# Side-chain replacements in a minibinder against a PilT domain protein

The target is a PilT protein domain protein from Eubacteriales.

Target sequence: MRNKPRVVIDTNIFVKSWFDGDEVCNEILSLVDNNKIKLLFSQETIGELFYIVKKFSVKNMSSKRPRLRLLFLLSEVFYEADSVNTIDTECPKLNDKYDEMFLKCALEGNADYLITDDFKSGLHSVEGFRVKIVSSEDFMKIYKKIKCPVKDL

Starting minibinder sequence: GEEEEIPLEFDEDSEEFERMASKMVKILDKKDIFAKMVQLMLDLLGDDIDEGLELLIRAAKKGDPEAKEELKEYLKALFKRFDEKEKEEEN

Predicted starting complex, target first:
């Protein structure tokens, strides 16, 4: 990572952070909030995220205060995020069409990483791919190693 | 479970609340997010949205710049009332 890494983040990372309290996913979103990594999104990926947020909130939150807090968290994460127009973006066919929206965003936006804990076949080492598809844990290992390279080598 | 609350609690620091409210207001200036964010606000907060606010939100979604500014001021006021209510409930 030479500069501010450009990332696309799978919806499930947000869900794990906000609804399950996952520590690794919290760290990743903290890097976004602190402007340490650049979040990329498309109309499809943010549409998916907001749909999931709506469903969880309506089902699990009867009061307005937690819902307002969630709207604040969304705003904090997307404050510095960059929109990517994927309407004409092509990508390899994937086994799971859900994964295609994230890959399209990553390819069109020149992402360094696509962060997802739900890997599907078909995204492995495709020749010429610049985007690295990594789990949340592997992303944090890579990030910490690059930012602190002299500690334990 | 019933004991594992959703980890979406506010920090009671009023400075953190003000920063988050400011970011939410600023994000409404982003054309690529505005329509979806307003729709999500309607979906999550609509139980208490009166007719005047609903009309304002619809005008802002259509791109009326005066409606957008009024909506921003409304949200700032709502966030302040939320913060004040929280302090009073701690009596």

All structures and effects described here come from computation, and none has been checked by experiment.

## E16Q+L45E

This pair is predicted to impair binding severely, and no reliable bound structure emerges. Binder Glu16 only grazes target Arg69, whereas binder Leu45, in helix 2, packs against target Lys64 and Leu71. A charge in place of that leucine plausibly disrupts nonpolar packing, although the two replacements cannot be separated.

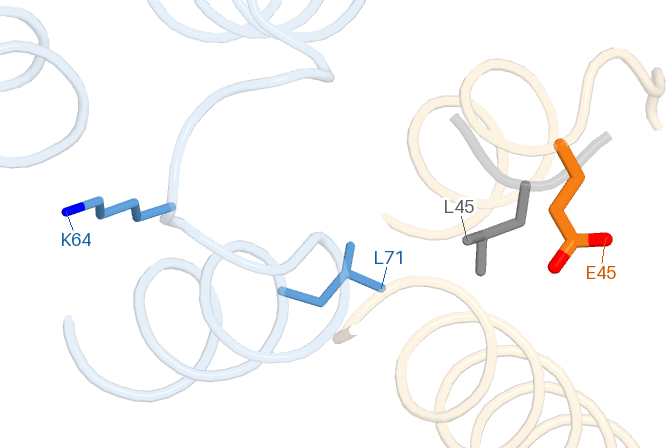
L45E near target Lys64 and Leu71, with the old side chain in gray, the new one in orange and target residues in blue. In every panel, a dashed line is a polar contact in that particular model; only those that persist from model to model count as bonds in the text.

## L45S+F79N

The result is a large predicted loss, again without a dependable binding pose. In the starting design, binder Leu45 rests on target Leu71, and binder Phe79, in helix 4, on target Leu68. Serine and asparagine are smaller and polar, so either may leave these leucines poorly covered.

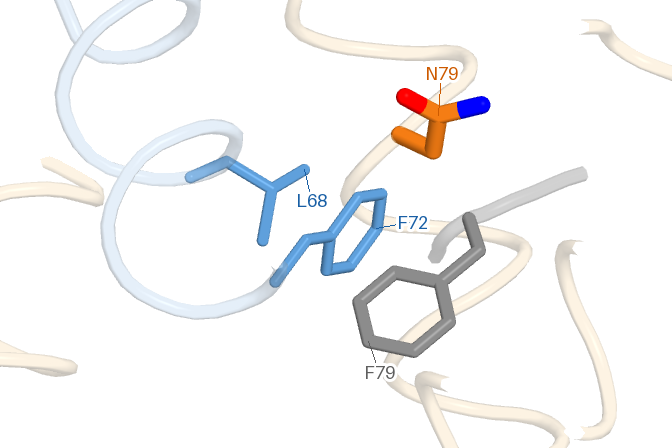
F79N near target Leu68 and Phe72, with the variant overlaid on the earlier design's pose.

## M20N

Predicted binding is essentially unchanged. Asparagine at this position in binder helix 1 still touches target Phe72, as methionine does. Elsewhere, binder Asp47 gains a salt bridge to target Lys64, while binder Ile6 and Leu8 lose their packing. In this setting, the longer methionine seems to offer little advantage.

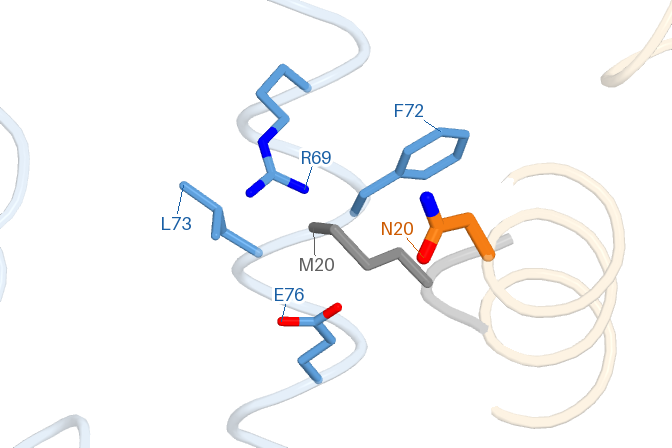
M20N beside target Arg69, Phe72, Leu73 and Glu76.

## K23R

This replacement leaves predicted binding about the same. Lys23, in binder helix 1, forms a salt bridge with target Glu76 and lies against target Tyr79. Arginine keeps both interactions, suggesting that either long, positive side chain can serve.

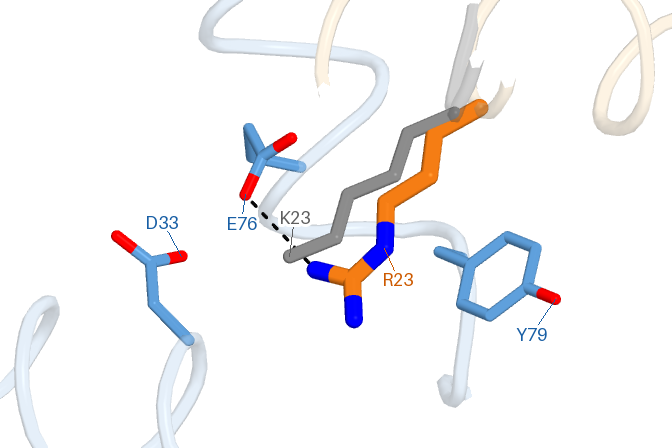
K23R with target Asp33, Glu76 and Tyr79.

## F10V

No appreciable change in binding is predicted. Phe10, in the binder's N-terminal loop, packs against target Arg69 and Phe72, while the shorter valine makes no lasting contact. The ring appears dispensable here, perhaps because binder Phe17, Met20 and Met24 also cover target Phe72.

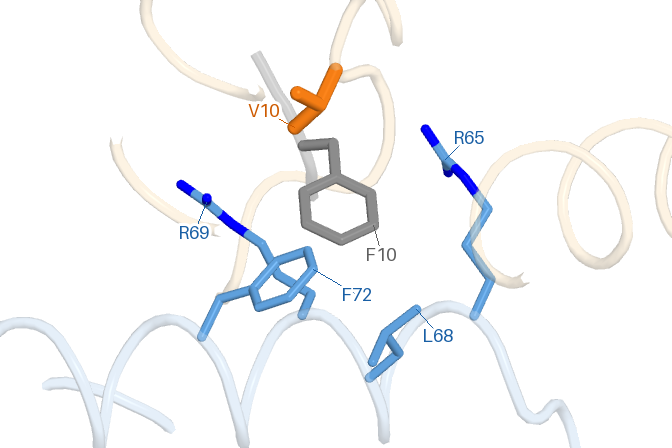
F10V near target Arg65, Leu68, Arg69 and Phe72.

## L42K

L42K is predicted to improve binding, and the variant becomes the working design. Neither leucine nor lysine at this position in binder helix 2 touches the target consistently. Elsewhere, binder Asp83 comes to rest against target Arg65, and binder Leu8 leaves target Leu73. These shifts do not clearly explain the gain, which may be indirect.

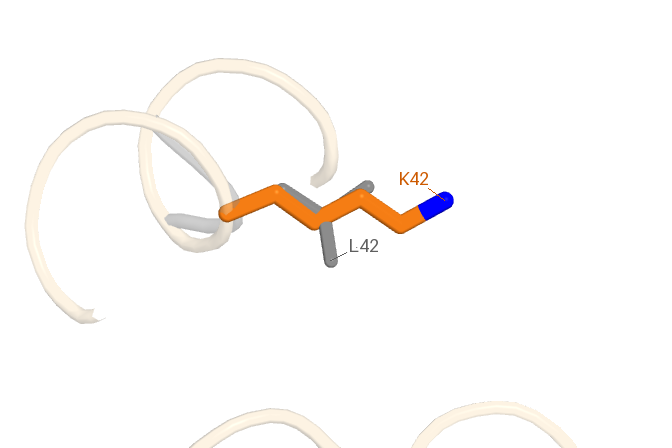
L42K, with no target residue close enough to be drawn.

## E2D+F79Y

Together these give a predicted gain, and both join L42K in the working design. Binder position 2 makes no stable target contact as either acid. At binder position 79, phenylalanine packs against target Arg65 and Leu68. Tyrosine retains that packing, extends it to target Arg69, and forms hydrogen bonds with both arginines, one involving the backbone.

Nearby, the backbone of binder Leu8 gains a hydrogen bond to target Arg69, and binder Glu9 forms a salt bridge with target Arg65. Binder Met20 also reaches target Glu76. A hydroxyl-bearing ring suits a leucine flanked by arginines, making tyrosine the likelier contributor, although this variant does not isolate it.

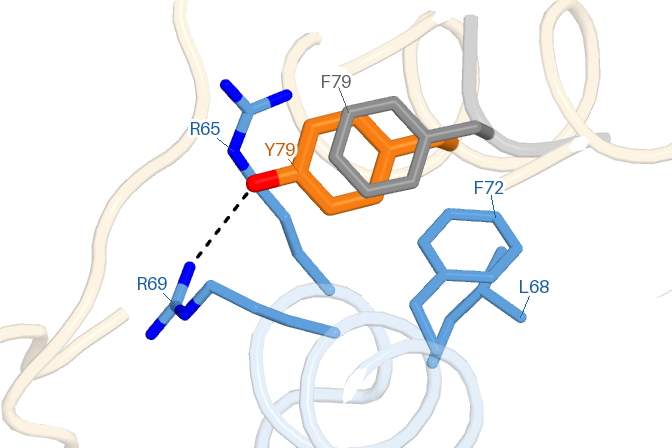
F79Y among target Arg65, Leu68, Arg69 and Phe72.

## E5P+L78V

A large loss is predicted for this combination. Binder loop position 5 stays clear of the target before and after. Leu78, in helix 4 of the working design, packs against target Leu68, which valine scarcely reaches. Valine is shorter and less favorable in helices, so it may loosen this patch, but proline could also contribute by restricting the loop.

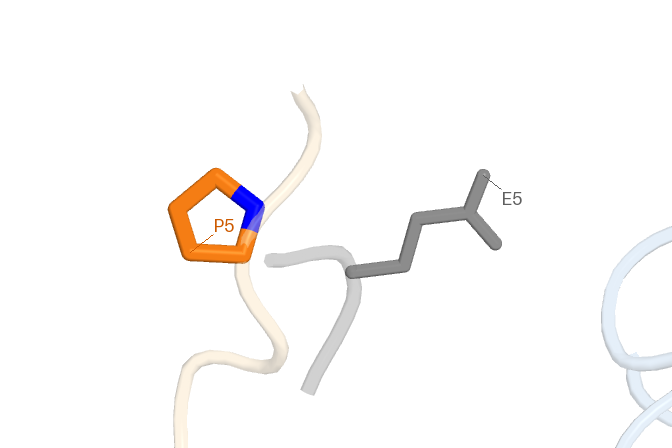
E5P, with the old binder overlaid on the new pose and no target residue near enough to show.

## I6E+Y79F

These replacements are predicted to impair binding. Binder Ile6 only brushes target Trp18, and glutamate loses even that. Phenylalanine at binder position 79 still packs against target Arg65, Leu68 and Arg69, but the hydrogen bonds to both arginines disappear. So do the links from binder Leu8 to target Arg69 and from binder Glu9 to target Arg65. This suggests that the hydroxyl helps organize the polar network, though I6E may share responsibility.

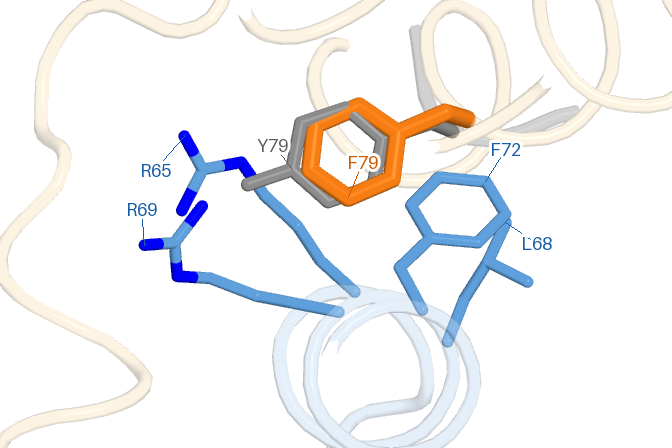
Y79F with target Arg65, Leu68, Arg69 and Phe72.

## M20N

In the present working design, M20N brings a predicted loss. Binder Met20 now spans target Phe72, Leu73 and Glu76, whereas asparagine reaches only Phe72. Binder Met24 and Leu78 also lose contact with target Leu68, and binder Leu8 loses its hydrogen bond to target Arg69.

The same replacement is neutral in the starting design, where methionine packs only on target Phe72. A replacement's cost thus appears to depend on how much the original residue does in that particular setting.

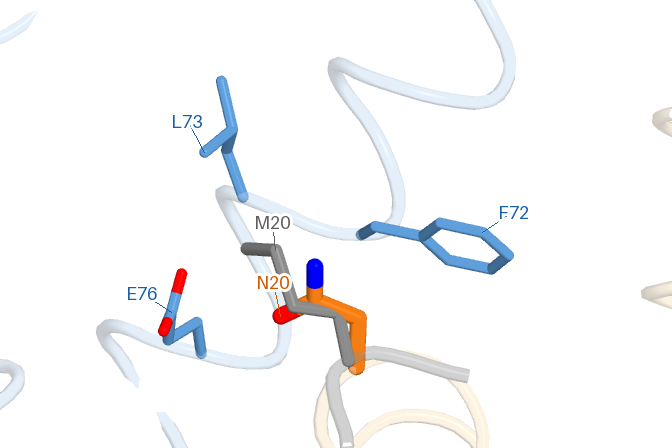
M20N against target Phe72, Leu73 and Glu76.

## K23R+Y79F

The pair is predicted to impair binding. Binder Arg23 preserves lysine's contacts with target Glu76 and Tyr79, including the salt bridge. Binder Phe79 keeps its packing on target Arg65 and Leu68 but loses the hydrogen bonds to Arg65 and Arg69. The polar links from binder Leu8 and Glu9 again weaken, and a new salt bridge from binder Glu16 to target Arg69 apparently does not compensate.

Since K23R alone is neutral in the starting design, and both variants containing Y79F fare worse, the missing hydroxyl is the likeliest cause.

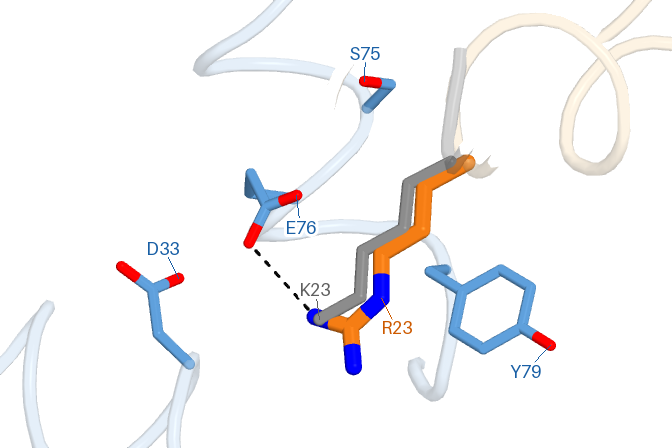
K23R near target Asp33, Ser75, Glu76 and Tyr79.

## K26A+L75M

Predicted binding holds steady, and the working design is retained. In binder helix 1, alanine still touches target Tyr79, as Lys26 does. In binder helix 4, methionine takes over the packing of Leu75 on target Phe72. Both contacts survive, which may explain the tolerance.

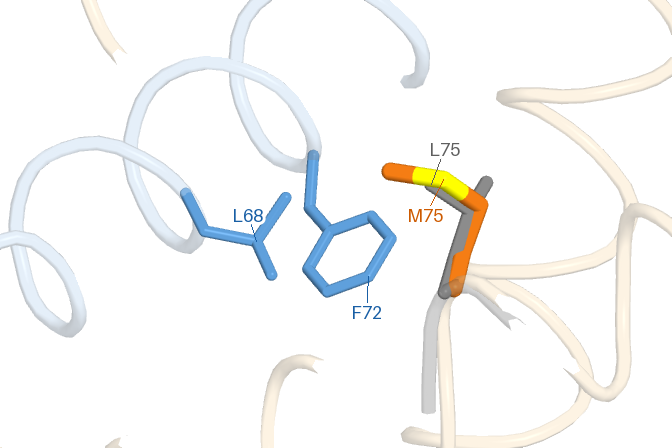
L75M beside target Leu68 and Phe72.

## E3N

The predicted effect is neutral, so E3N is not carried forward. Neither side chain at this position near the binder's N terminus has a persistent target contact. A distant new hydrogen bond, from binder Glu86 to target Ser63, brings no evident benefit.

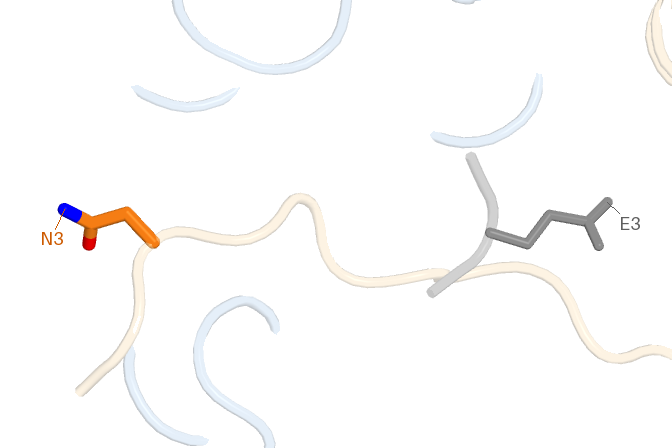
E3N, with the old binder superimposed on the new pose and no target residue within drawing range.

## D43R

Reversing this charge is predicted to impair binding. Asp43, in binder helix 2, forms a salt bridge with target Lys54. Arginine still lies against that lysine but replaces an attraction with a likely repulsion. Farther away, binder Met20 loses contact with target Glu76, and binder Tyr79 loses its backbone hydrogen bond with target Arg65.

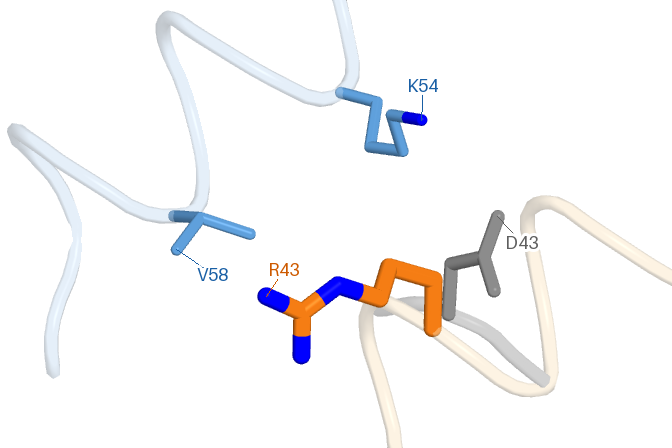
D43R next to target Lys54 and Val58.

## E5L+I27Q

This variant shows a large predicted loss. Binder Glu5 has no regular target contact, and leucine merely skims target Trp18, Phe19 and Asp20. Ile27, in binder helix 1, packs against target Ser75 and Phe78. Glutamine keeps those neighbors but puts a polar amide against the aromatic ring, probably a poorer match. Binder Met24 and Leu78 also lose their hold on target Leu68.

Both variants that replace binder Glu5 fare much worse, so a role for that glutamate cannot be excluded.

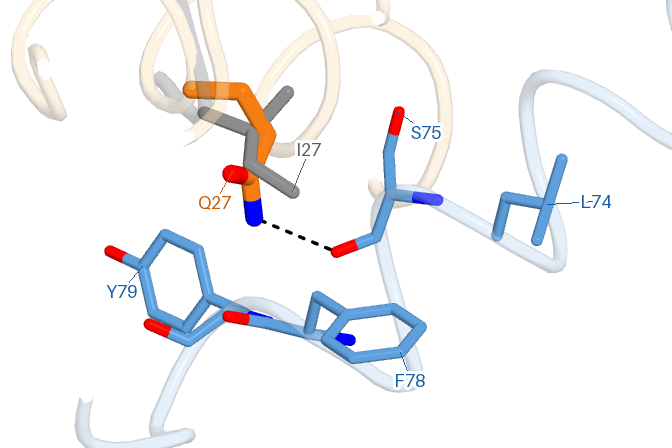
I27Q among target Leu74, Ser75, Phe78 and Tyr79.

## E9Q

E9Q is predicted to impair binding. In the working design, binder loop residue Glu9 forms salt bridges with target Arg65 and Arg69. Glutamine is similar in size but uncharged, and it keeps no lasting target contact. Binder Phe10 also slips off target Phe72, suggesting that the negative charge helps tether the loop.

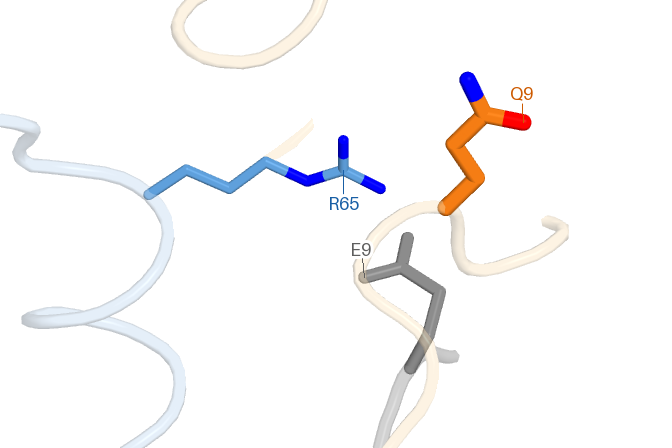
E9Q near target Arg65, with the old binder overlaid on the new pose.

## E2D+L42K+F79Y

The best design overall carries these three replacements. It shows a large predicted gain over the starting design, and its interface is modelled with confidence.

Final minibinder sequence: GDEEEIPLEFDEDSEEFERMASKMVKILDKKDIFAKMVQLMKDLLGDDIDEGLELLIRAAKKGDPEAKEELKEYLKALYKRFDEKEKEEEN

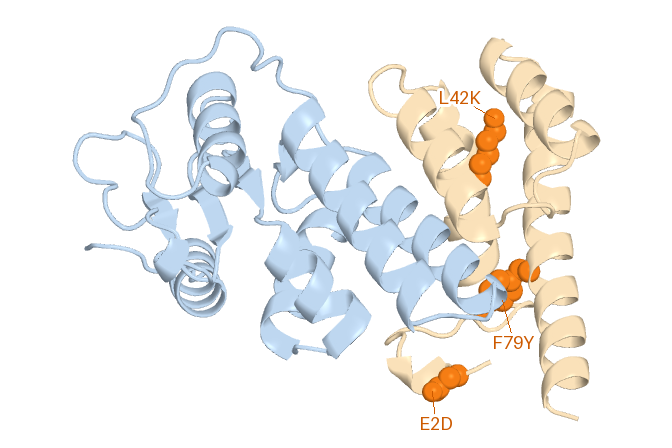
The final complex, with the target in pale blue, the binder in pale orange and the side chains that differ from the start as orange spheres.

## What the target wants from a binder

The predictions favor nonpolar coverage of target Leu68, Leu71, Phe72 and Phe78. Binder Met20, Ile27, Leu45 and Leu78 help supply it, although evidence for the last three comes only from paired replacements. Binder Met24, Ile33, Met37, Leu40, Leu44 and Phe82 extend the packing, which also covers target Phe50, but their importance is untested.

Around this surface, the predictions favor complementary polar groups. Binder position 79 is best served by tyrosine, which packs on target Leu68 while hydrogen bonding with Arg65 and Arg69. Binder Glu9 supplies a negative charge for those arginines, and binder Asp43 does the same for target Lys54. Binder position 23 appears to accept lysine or arginine opposite target Glu76. Lysine is favored over leucine at binder position 42, for reasons the contacts leave unclear.

The changes to avoid, according to the predictions, are removing or reversing the paired negative charges, dropping the hydroxyl of binder Tyr79, and putting shorter or polar side chains at the main nonpolar contacts. Binder positions 3, 10, 26 and 75 tolerate the replacements tried, but such tolerance can change as the surrounding interface changes.